The target is a protein of unassigned function from Methylobacterium.

Target sequence: MTGGTISFAEARRRLDEAHAAEMKRGLELIGGIVRQVAEAQGITVEDARTLMAPKIAEQIAAMNELHRLAVIDLEVLAEEGPNPRDM

Starting antibody Fv, numbered sequentially along each chain: VH: EVQLVESGGGVVQPGGSLRLSCAASGFDYFIQYYHWVRQAPGKGLEWVSVIVTLPGTTYYADSVKGRFSISRDDSKNSLYLQMNSLRTEDTALYYCAKAELEYDDGGRLSGLAIDVWGQGTTVTVSS VL: QSVLTQPPSASGTPGQRVTISCSGSSSNIGRYAVNWYQQLPGTAPKLLIYSNNKRASGVPDRFSGSKSGTSASLAISGLQSEDEADYYCAALGFRVVVVFGGGTKLTVL

The predicted pose of the binder on its target:
Amino acid sequence: MTGGTISFAEARRRLDEAHAAEMKRGLELIGGIVRQVAEAQGITVEDARTLMAPKIAEQIAAMNELHRLAVIDLEVLAEEGPNPRDM
Amino acid sequence: EVQLVESGGGVVQPGGSLRLSCAASGFDYFIQYYHWVRQAPGKGLEWVSVIVTLPGTTYYADSVKGRFSISRDDSKNSLYLQMNSLRTEDTALYYCAKAELEYDDGGRLSGLAIDVWGQGTTVTVSS
Amino acid sequence: QSVLTQPPSASGTPGQRVTISCSGSSSNIGRYAVNWYQQLPGTAPKLLIYSNNKRASGVPDRFSGSKSGTSASLAISGLQSEDEADYYCAALGFRVVVVFGGGTKLTVL
């Protein structure tokens, strides 16, 4: 990490922008998967989405949680690197 | 049930390159967490890399960052590890592995449990 | 130089209870779930325990796991000769990196 208070702010903005792009792409891919399941099962896309809804929500939550962990990691590095108490 | 089969190991000189493959059986509709984990002869397990298949985000161990690249080919249900600038300390048995998400009581991601392992492919970097 | 510290070896006789410790920090075990892997000689690792204390499919109930603070423990009761293996603890660490212990070679005498 190239570190510094100004560098942290820019790094955070880029991380948030990358996450937004990844989320958009991920939602498009999930839509494609739902259509593939509908075709494979011989059911409507609406029914496939309903059947898959709990897993889809879990996948969206996972993408958001990975971003949250990445933000925490960035914050720790900008402060002092690994938490001194954990050492 | 998912099965993983690695291939592409071999003997290379220091500074050389090698590409490992991992064929995943089964149809994968959802986010999967695929890992490469290696084990040097007589040593313990060392995590190398992960790809999160949606949206394709990658993470690397510091020891390989900038030299190794994990990728996937959805059309072949396959994962790859491109290894460049190889060093003798990269000599190991390389496992392809898949993880499941773990959540705590508050619904927050708490871990990744690696529940499927391949049998490994051997990489020897020798001068 | 593994991030998680395990004893390099452990031993017991058939029927005994043996424990294997795993020591980490607040950035890994203190924050994230501990998993345990069994590696029988000449084979790939196998998930044994996940979410600190849950047995993977097919794992006998004589295997148990626990976690307290930044430390974890794997216990094997009713030790059997087929339990002779290497055992690894693991957890998420910094930057969503998976960290392993150095492994414990369990010998059944």
């Amino acid at each position: 990490m190239t570190g510094g208070t100004i560098s942290f702010a820019e790094a955070r903005r880029r991380l948030d922008e990358a996450h937004a792009a990844e989320m958009k792409r991920g939602l498009e891919l999930i839509g494609g998967i739902v259509r593939q399941v509908a075709e494979a099962q011989g059911i409507t896309v609406e029914d496939a989405r309903t059947l898959m809804a709990p897993k889809i929500a879990e996948q969206i939550a996972a993408m958001n949680e990975l971003h949250r962990l990445a933000v925490i990691d960035l914050e720790v590095l900008a402060e002092e690197g690994p938490n001194p108490r954990d050492m | 049930e998912v099965q993983l089969v690695e291939s592409g190991g071999g003997v290379v000189q220091p500074g050389g390159s090698l590409r490992l493959s991992c064929a995943a059986s089964g149809f994968d509709y959802f986010i999967q967490y695929y890992h490469w984990v290696r084990q040097a002869p007589g040593k313990g397990l060392e995590w190398v890399s992960v790809i999160v298949t949606l949206p394709g985000t990658t993470y690397y161990a510091d020891s390989v960052k900038g030299r190794f690249s994990i990728s996937r080919d959805d059309s072949k249900n396959s994962l790859y590890l491109q290894m460049n600038s190889l060093r003798t300390e990269d000599t190991a048995l390389y496992y392809c592995a898949k993880a499941e998400l773990e959540y705590d009581d508050g619904g927050r991601l708490s871990g990744l449990a690696i529940d499927v392992w391949g049998q490994g492919t051997t990489v020897t970097v020798s001068s | 130089q593994s991030v998680l510290t395990q004893p390099p070896s452990a031993s017991g006789t058939p029927g005994q209870r043996v424990t294997i410790s795993c020591s980490g920090s607040s950035s890994n075990i203190g924050r994230y779930a501990v998993n345990w892997y069994q590696q029988l000689p000449g084979t790939a690792p196998k998930l044994l325990i996940y979410s600190n204390n849950k047995r993977a499919s097919g794992v006998p109930d004589r295997f148990s796991g626990s976690k307290s603070g930044t430390s974890a423990s794997l216990a094997i009761s009713g030790l059997q000769s087929e339990d002779e293996a290497d055992y690894y603890c693991a957890a998420l660490g910094f930057r969503v990196v998976v960290v392993f212990g150095g492994g414990t070679k369990l010998t059944v005498l």

Every structure and outcome here comes from a computational prediction, and none was measured in an experiment.

## Variant 1: CDR-H1 and CDR-L3

Heavy-chain Y29I with light-chain F94M+R95N leaves predicted binding about the same. Two aromatic rings and a positive charge are removed, but neither this variant nor the starting design can be placed reliably on the target, so contacts cannot be compared. The starting design remains the baseline.

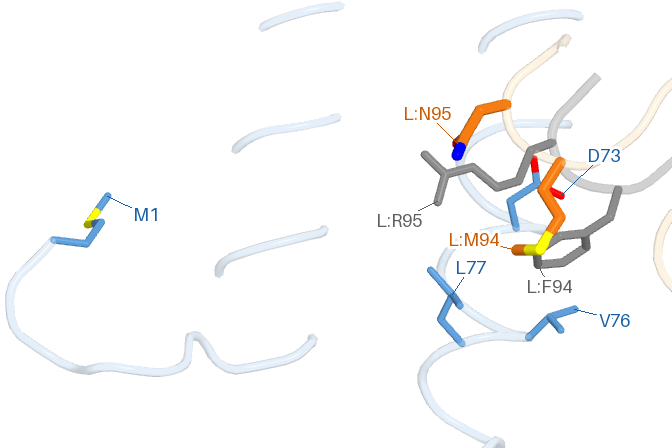
Light-chain F94M+R95N near target M1, D73, V76 and L77, with old side chains gray, new ones orange and target residues blue. These views use one predicted model apiece and draw its polar contacts as dashes; the text counts only contacts that most of the models share.

## Variant 2: CDR-H2 and CDR-L3

Heavy-chain P55Y+Y59L with light-chain F94L is disfavored by the calculation. A rigid proline becomes tyrosine and two aromatics become leucines. With the binding geometry still uncertain, the cause is unclear.

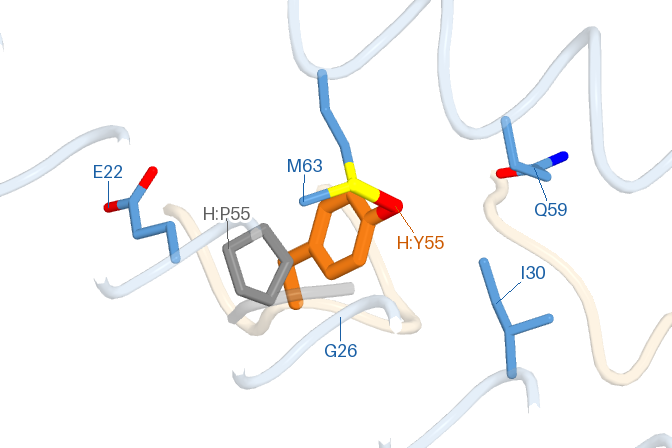
Heavy-chain P55Y near target E22, G26, I30, Q59 and M63.

## Variant 3: Methionine in CDR-H1

Heavy-chain I31M is predicted to bind more tightly and becomes the baseline. The antibody now has a defined position, with M31 making a backbone hydrogen bond to target Q59 and nestling against Q59, A62, M63 and L66. Methionine is longer and more flexible than branched isoleucine, which may help it fit this largely hydrophobic helical surface.

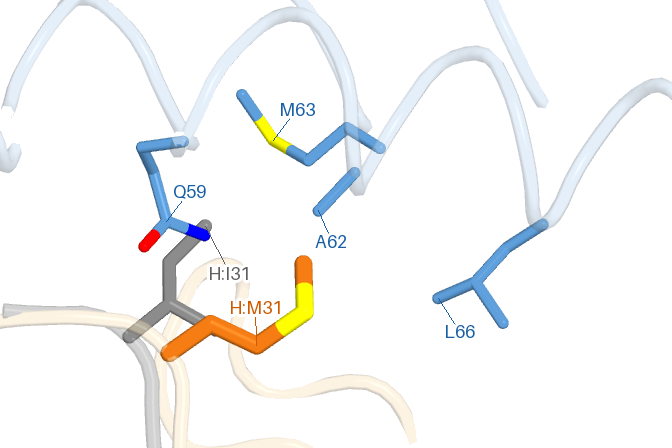
Heavy-chain I31M with target Q59, A62, M63 and L66.

## Variant 4: Tyrosine in CDR-H2

Heavy-chain L54Y is predicted to destabilize the complex. The leucine rests against target G26, L29, I30 and Q59, with a backbone hydrogen bond to Q59. With tyrosine the placement becomes uncertain, perhaps because the ring is too large for this space between helices.

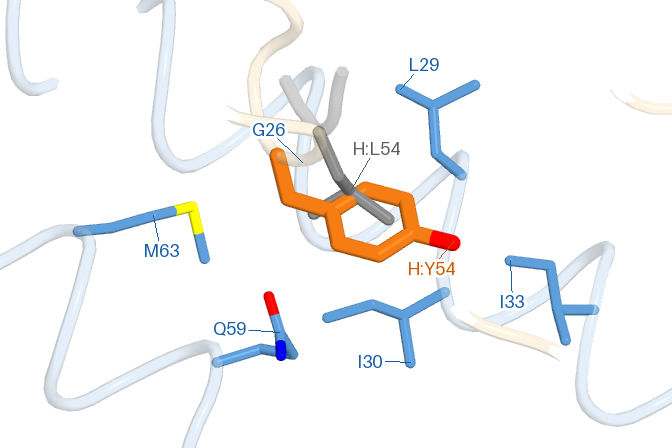
Heavy-chain L54Y among target G26, L29, I30, I33, Q59 and M63.

## Variant 5: Phenylalanine in CDR-H3

The calculation disfavors heavy-chain L109F. The leucine lies against target E65 and L69 and makes a backbone hydrogen bond to E65. Phenylalanine is also hydrophobic, yet yields no reliable complex, suggesting that shape matters here.

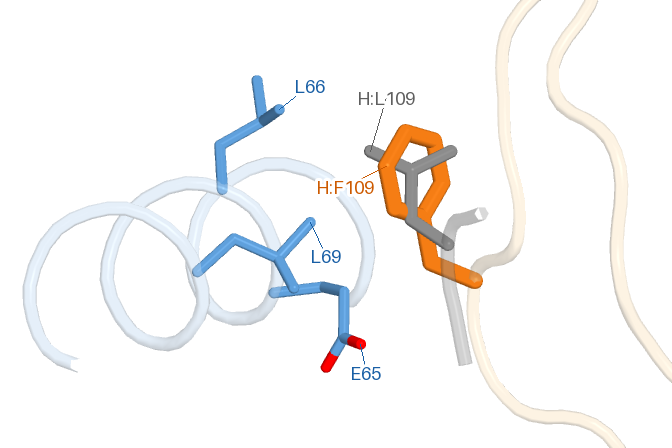
Heavy-chain L109F beside target E65, L66 and L69.

## Variant 6: Tryptophan in CDR-L1

Light-chain Y32W is predicted to bind more weakly. The tyrosine contacts target L69, as heavy-chain L109 does. A larger ring may crowd that shared spot, though the variant's structure is too uncertain to show it.

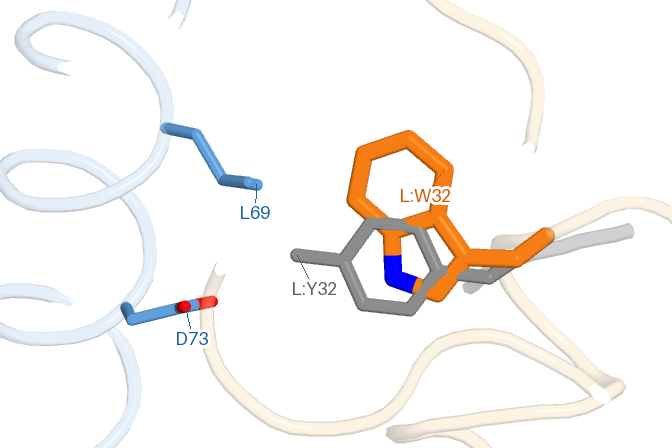
Light-chain Y32W near target L69 and D73.

## Variant 7: Asparagine in CDR-H3

Heavy-chain L109N is predicted to destabilize the complex, whose geometry becomes uncertain. Asparagine could in principle keep the backbone hydrogen bond to target E65, but its polar amide is probably a poor substitute for leucine against target L69.

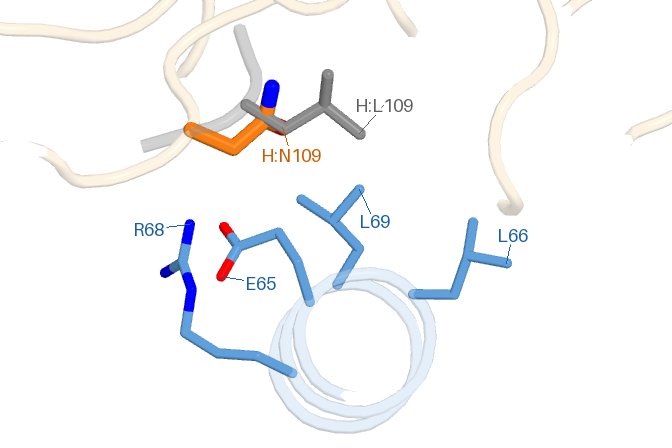
Heavy-chain L109N with target E65, L66, R68 and L69.

## Variant 8: Histidine in CDR-H3

Heavy-chain R108H makes little difference to predicted binding. The arginine touches target R68, bringing two positive charges together. Histidine relieves that pairing and hydrogen bonds to target E65 and R68. Elsewhere, heavy-chain F30 gains contact with target I33, and light-chain V96 with target L66. These apparent gains bring no clear advantage, so the baseline keeps arginine.

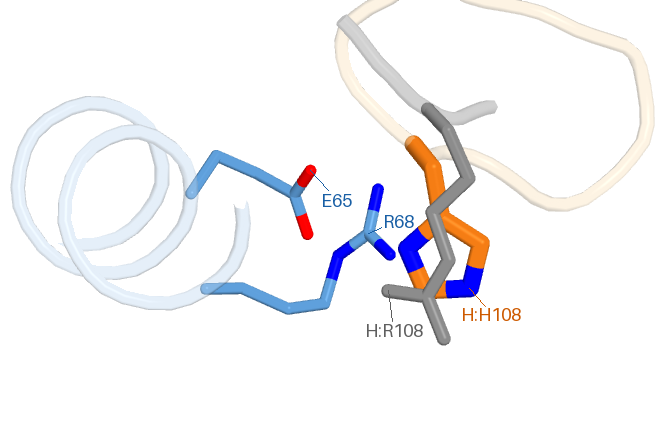
Heavy-chain R108H beside target E65 and R68.

## Variant 9: Glycine in CDR-L1

Light-chain S26G is neither favored nor disfavored, and is not kept. Neither residue has a consistent contact with the target. Neighboring light-chain S27 loses a hydrogen bond to target D86, apparently at little cost.

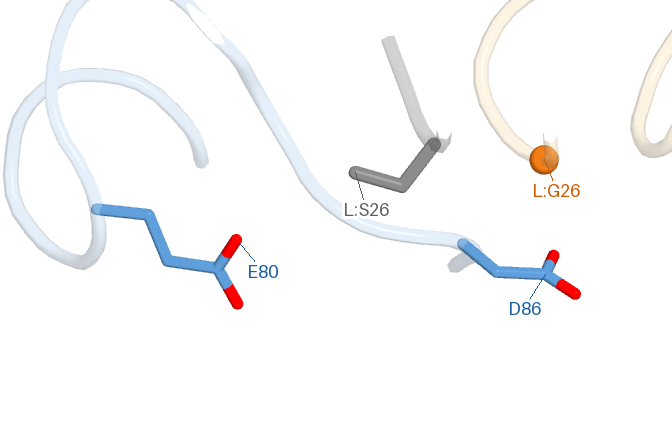
Light-chain S26G with target E80 and D86.

## Variant 10: Mutations in three loops

Heavy-chain Y29V+L109N with light-chain R31S is predicted to bind far more weakly. In the baseline, Y29 meets target I33, L109 meets target E65 and L69, and R31 grazes target I72, D73 and V76. The variant has no dependable placement. L109N was already disfavored alone, but each mutation's share of this larger loss is unknown.

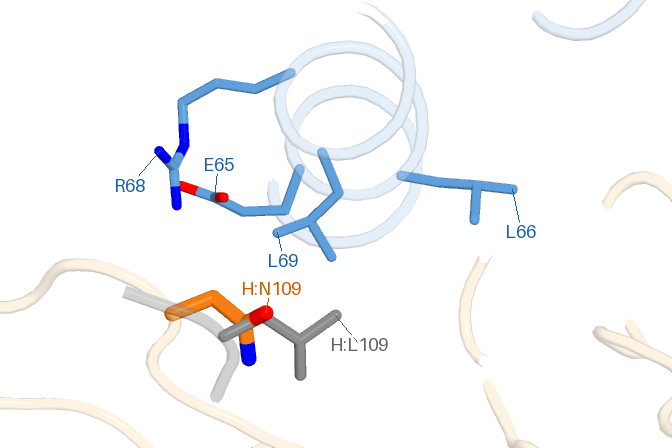
Heavy-chain L109N near target E65, L66, R68 and L69.

## Variant 11: Tyrosine in CDR-L1

Light-chain R31Y is disfavored by the calculation. Although the arginine only brushes target I72, D73 and V76, replacing it leaves the complex poorly defined. Its positive charge may be useful near the target's acidic D73.

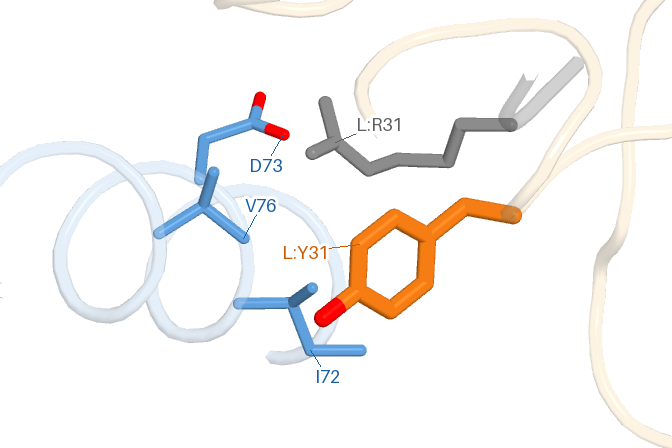
Light-chain R31Y beside target I72, D73 and V76.

## Variant 12: Asparagine in CDR-H1

With heavy-chain Y29N, the antibody is predicted to bind more weakly. The tyrosine leans on target I33, and the variant cannot be positioned with confidence. In this baseline, at least, the ring may supply useful hydrophobic contact.

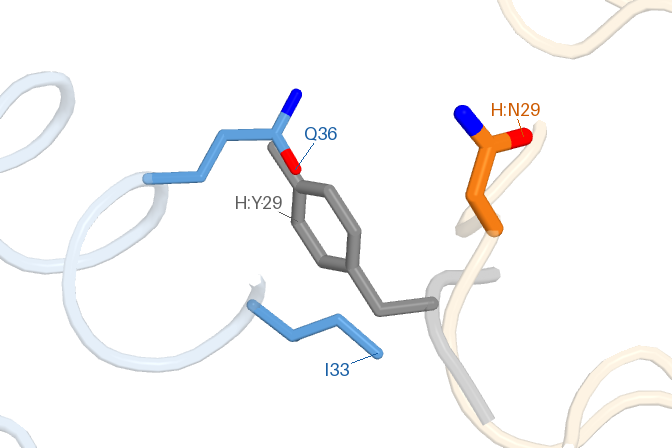
Heavy-chain Y29N near target I33 and Q36.

## Variant 13: Three aromatic positions

Heavy-chain Y29N with light-chain Y32F+F94S is predicted to destabilize the complex. All three original rings touch the target: Y29 at I33, Y32 at L69, and F94 at D73, L77 and M87. Losing two rings and a hydroxyl plausibly costs contact, but the new structure is unreliable and the effects cannot be separated.

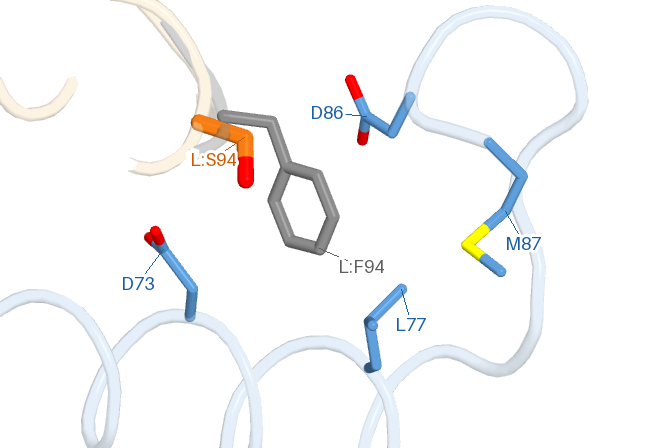
Light-chain F94S, with the variant overlaid on the baseline's pose, near target D73, L77, D86 and M87.

## Variant 14: Serine in CDR-H3

Heavy-chain L101S is predicted to bind far more tightly and joins I31M in the baseline. The leucine only skims target A62, and serine makes no lasting target contact. Heavy-chain R108 gains contact with target E65, while heavy-chain M31, Y33 and L54 lose their packing against target Q59, L66 and G26, respectively.

These contacts do not explain so large a gain. One possibility is that a small polar residue lets CDR-H3 settle into a more suitable shape.

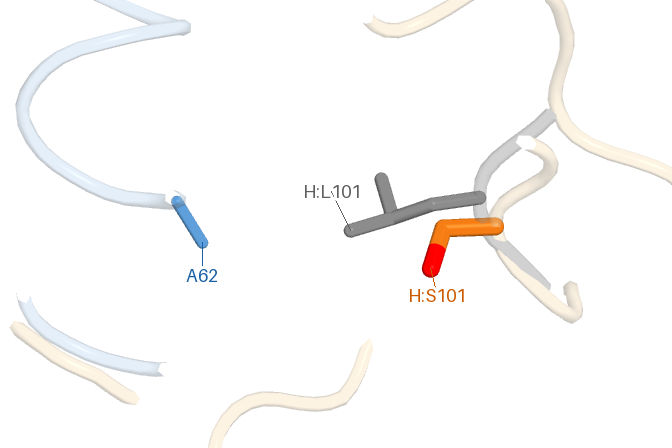
Heavy-chain L101S near target A62.

## Variant 15: Larger rings and a charge

Heavy-chain M31F+Y33W with light-chain F94R is strongly disfavored by the calculation. Methionine's contacts with target A62 and M63 and its backbone hydrogen bond to Q59 disappear, and phenylalanine instead meets target M52, K55, I56 and Q59. Tryptophan makes fuller contact with target L66 than tyrosine did. Light-chain position 94 trades packing against target D73, V76, L77 and D86 for a salt bridge to E80.

Heavy-chain Y29 also loses target I33, and heavy-chain F30 loses target M52 and K55. The pattern suggests a shifted interface whose new contacts do not repay the losses, with no single mutation clearly responsible.

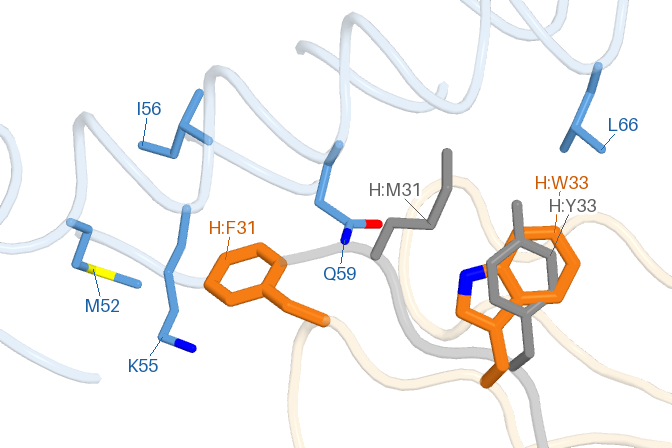
Heavy-chain M31F+Y33W, with the baseline antibody overlaid on the new pose, near target M52, K55, I56, Q59 and L66.

## Variant 16: CDR-H1 and CDR-H2

Heavy-chain Y29N+P55I+T57R is predicted to stabilize the complex, and all three mutations enter the baseline. Where threonine hydrogen bonded to target E22, the longer, positive arginine forms a salt bridge. It also reaches target L66, touching it and hydrogen bonding to its backbone. Isoleucine keeps proline's contacts with target E22 and M63 but gives up those with R25, including a backbone hydrogen bond. Asparagine still touches target I33.

Elsewhere, heavy-chain M31 regains packing against target Q59, and light-chain R95 gains it against target D73, while light-chain R31 loses a salt bridge to D73. The arginine's chemistry is appealing, but the gain belongs to the combination. Y29N, disfavored alone earlier, may simply be tolerated here.

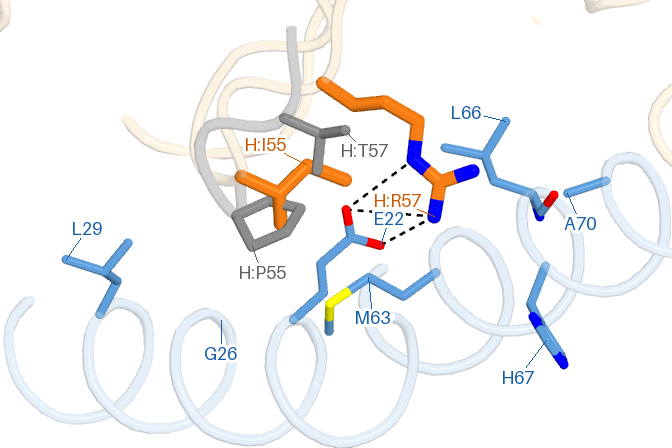
Heavy-chain P55I+T57R among target E22, G26, L29, M63, L66, H67 and A70.

## Variant 17: Proline in CDR-H2

The heavy-chain reversion I55P is predicted to bind more weakly, so isoleucine stays. Both residues touch target E22 and M63. With proline, heavy-chain L54 gains contact with target G26 and Q59, while heavy-chain M31 loses its packing against Q59. This isolates a benefit from isoleucine in the current background, possibly through loop shape, since the direct partners are unchanged.

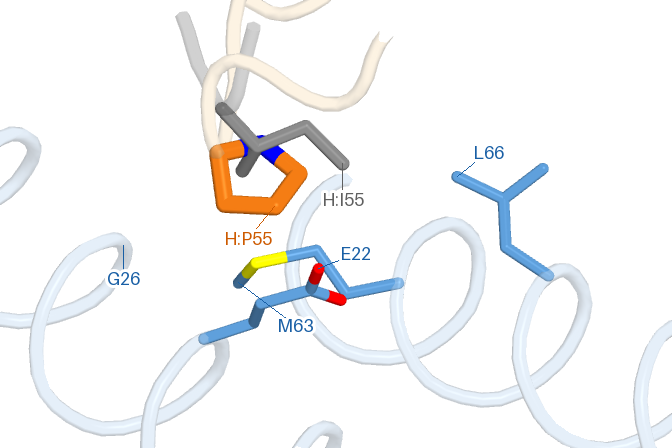
Heavy-chain I55P near target E22, G26, M63 and L66.

## The resulting design

Variant 16 is the best design overall, carrying heavy-chain Y29N+I31M+P55I+T57R+L101S and an unchanged light chain. It is predicted to bind far more tightly than the start, with moderate confidence in the modelled interface.

Final sequence: VH: EVQLVESGGGVVQPGGSLRLSCAASGFDNFMQYYHWVRQAPGKGLEWVSVIVTLIGRTYYADSVKGRFSISRDDSKNSLYLQMNSLRTEDTALYYCAKAESEYDDGGRLSGLAIDVWGQGTTVTVSS VL: QSVLTQPPSASGTPGQRVTISCSGSSSNIGRYAVNWYQQLPGTAPKLLIYSNNKRASGVPDRFSGSKSGTSASLAISGLQSEDEADYYCAALGFRVVVVFGGGTKLTVL

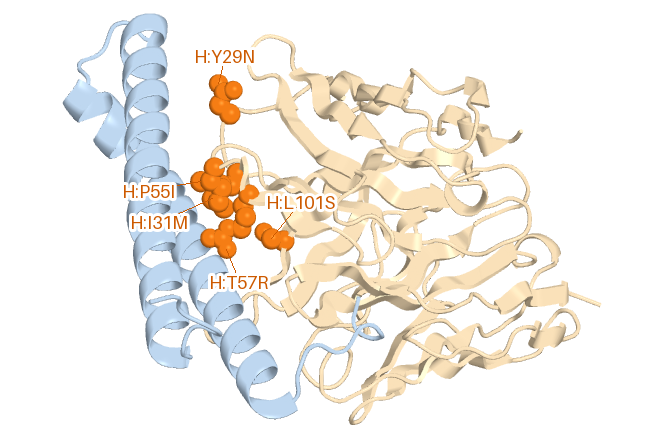
The whole final complex, with the target pale blue, the antibody pale orange and side chains that differ from the start as orange spheres.

## What this target wants

The predictions favor hydrophobic side chains of moderate size against the target's helices. On the heavy chain, that means flexible M31 at target Q59, A62 and M63, L54 at target L29 and I30, I55 at target E22 and M63, and L109 at target E65 and L69. Heavy-chain V52 adds contact with target L66. Aromatics cover other patches: heavy-chain F30 meets target I33, M52, K55 and Q59, and light-chain F94 meets target D73, V76 and L77.

The favored design also makes backbone hydrogen bonds from heavy-chain M31 and L109 and light-chain R95 to target Q59, E65 and D73, respectively. Positive heavy-chain R57 pairs with target E22, though that mutation was never tested alone. At heavy-chain position 101, small, polar serine is strongly preferred to leucine despite having no steady target contact.

The calculations argue against aromatic replacements for heavy-chain L54, L109 or light-chain R31, tryptophan at light-chain 32, asparagine at heavy-chain 109, and a return to proline at heavy-chain 55. Extra hydrogen bonds or a new salt bridge do not by themselves ensure tighter predicted binding.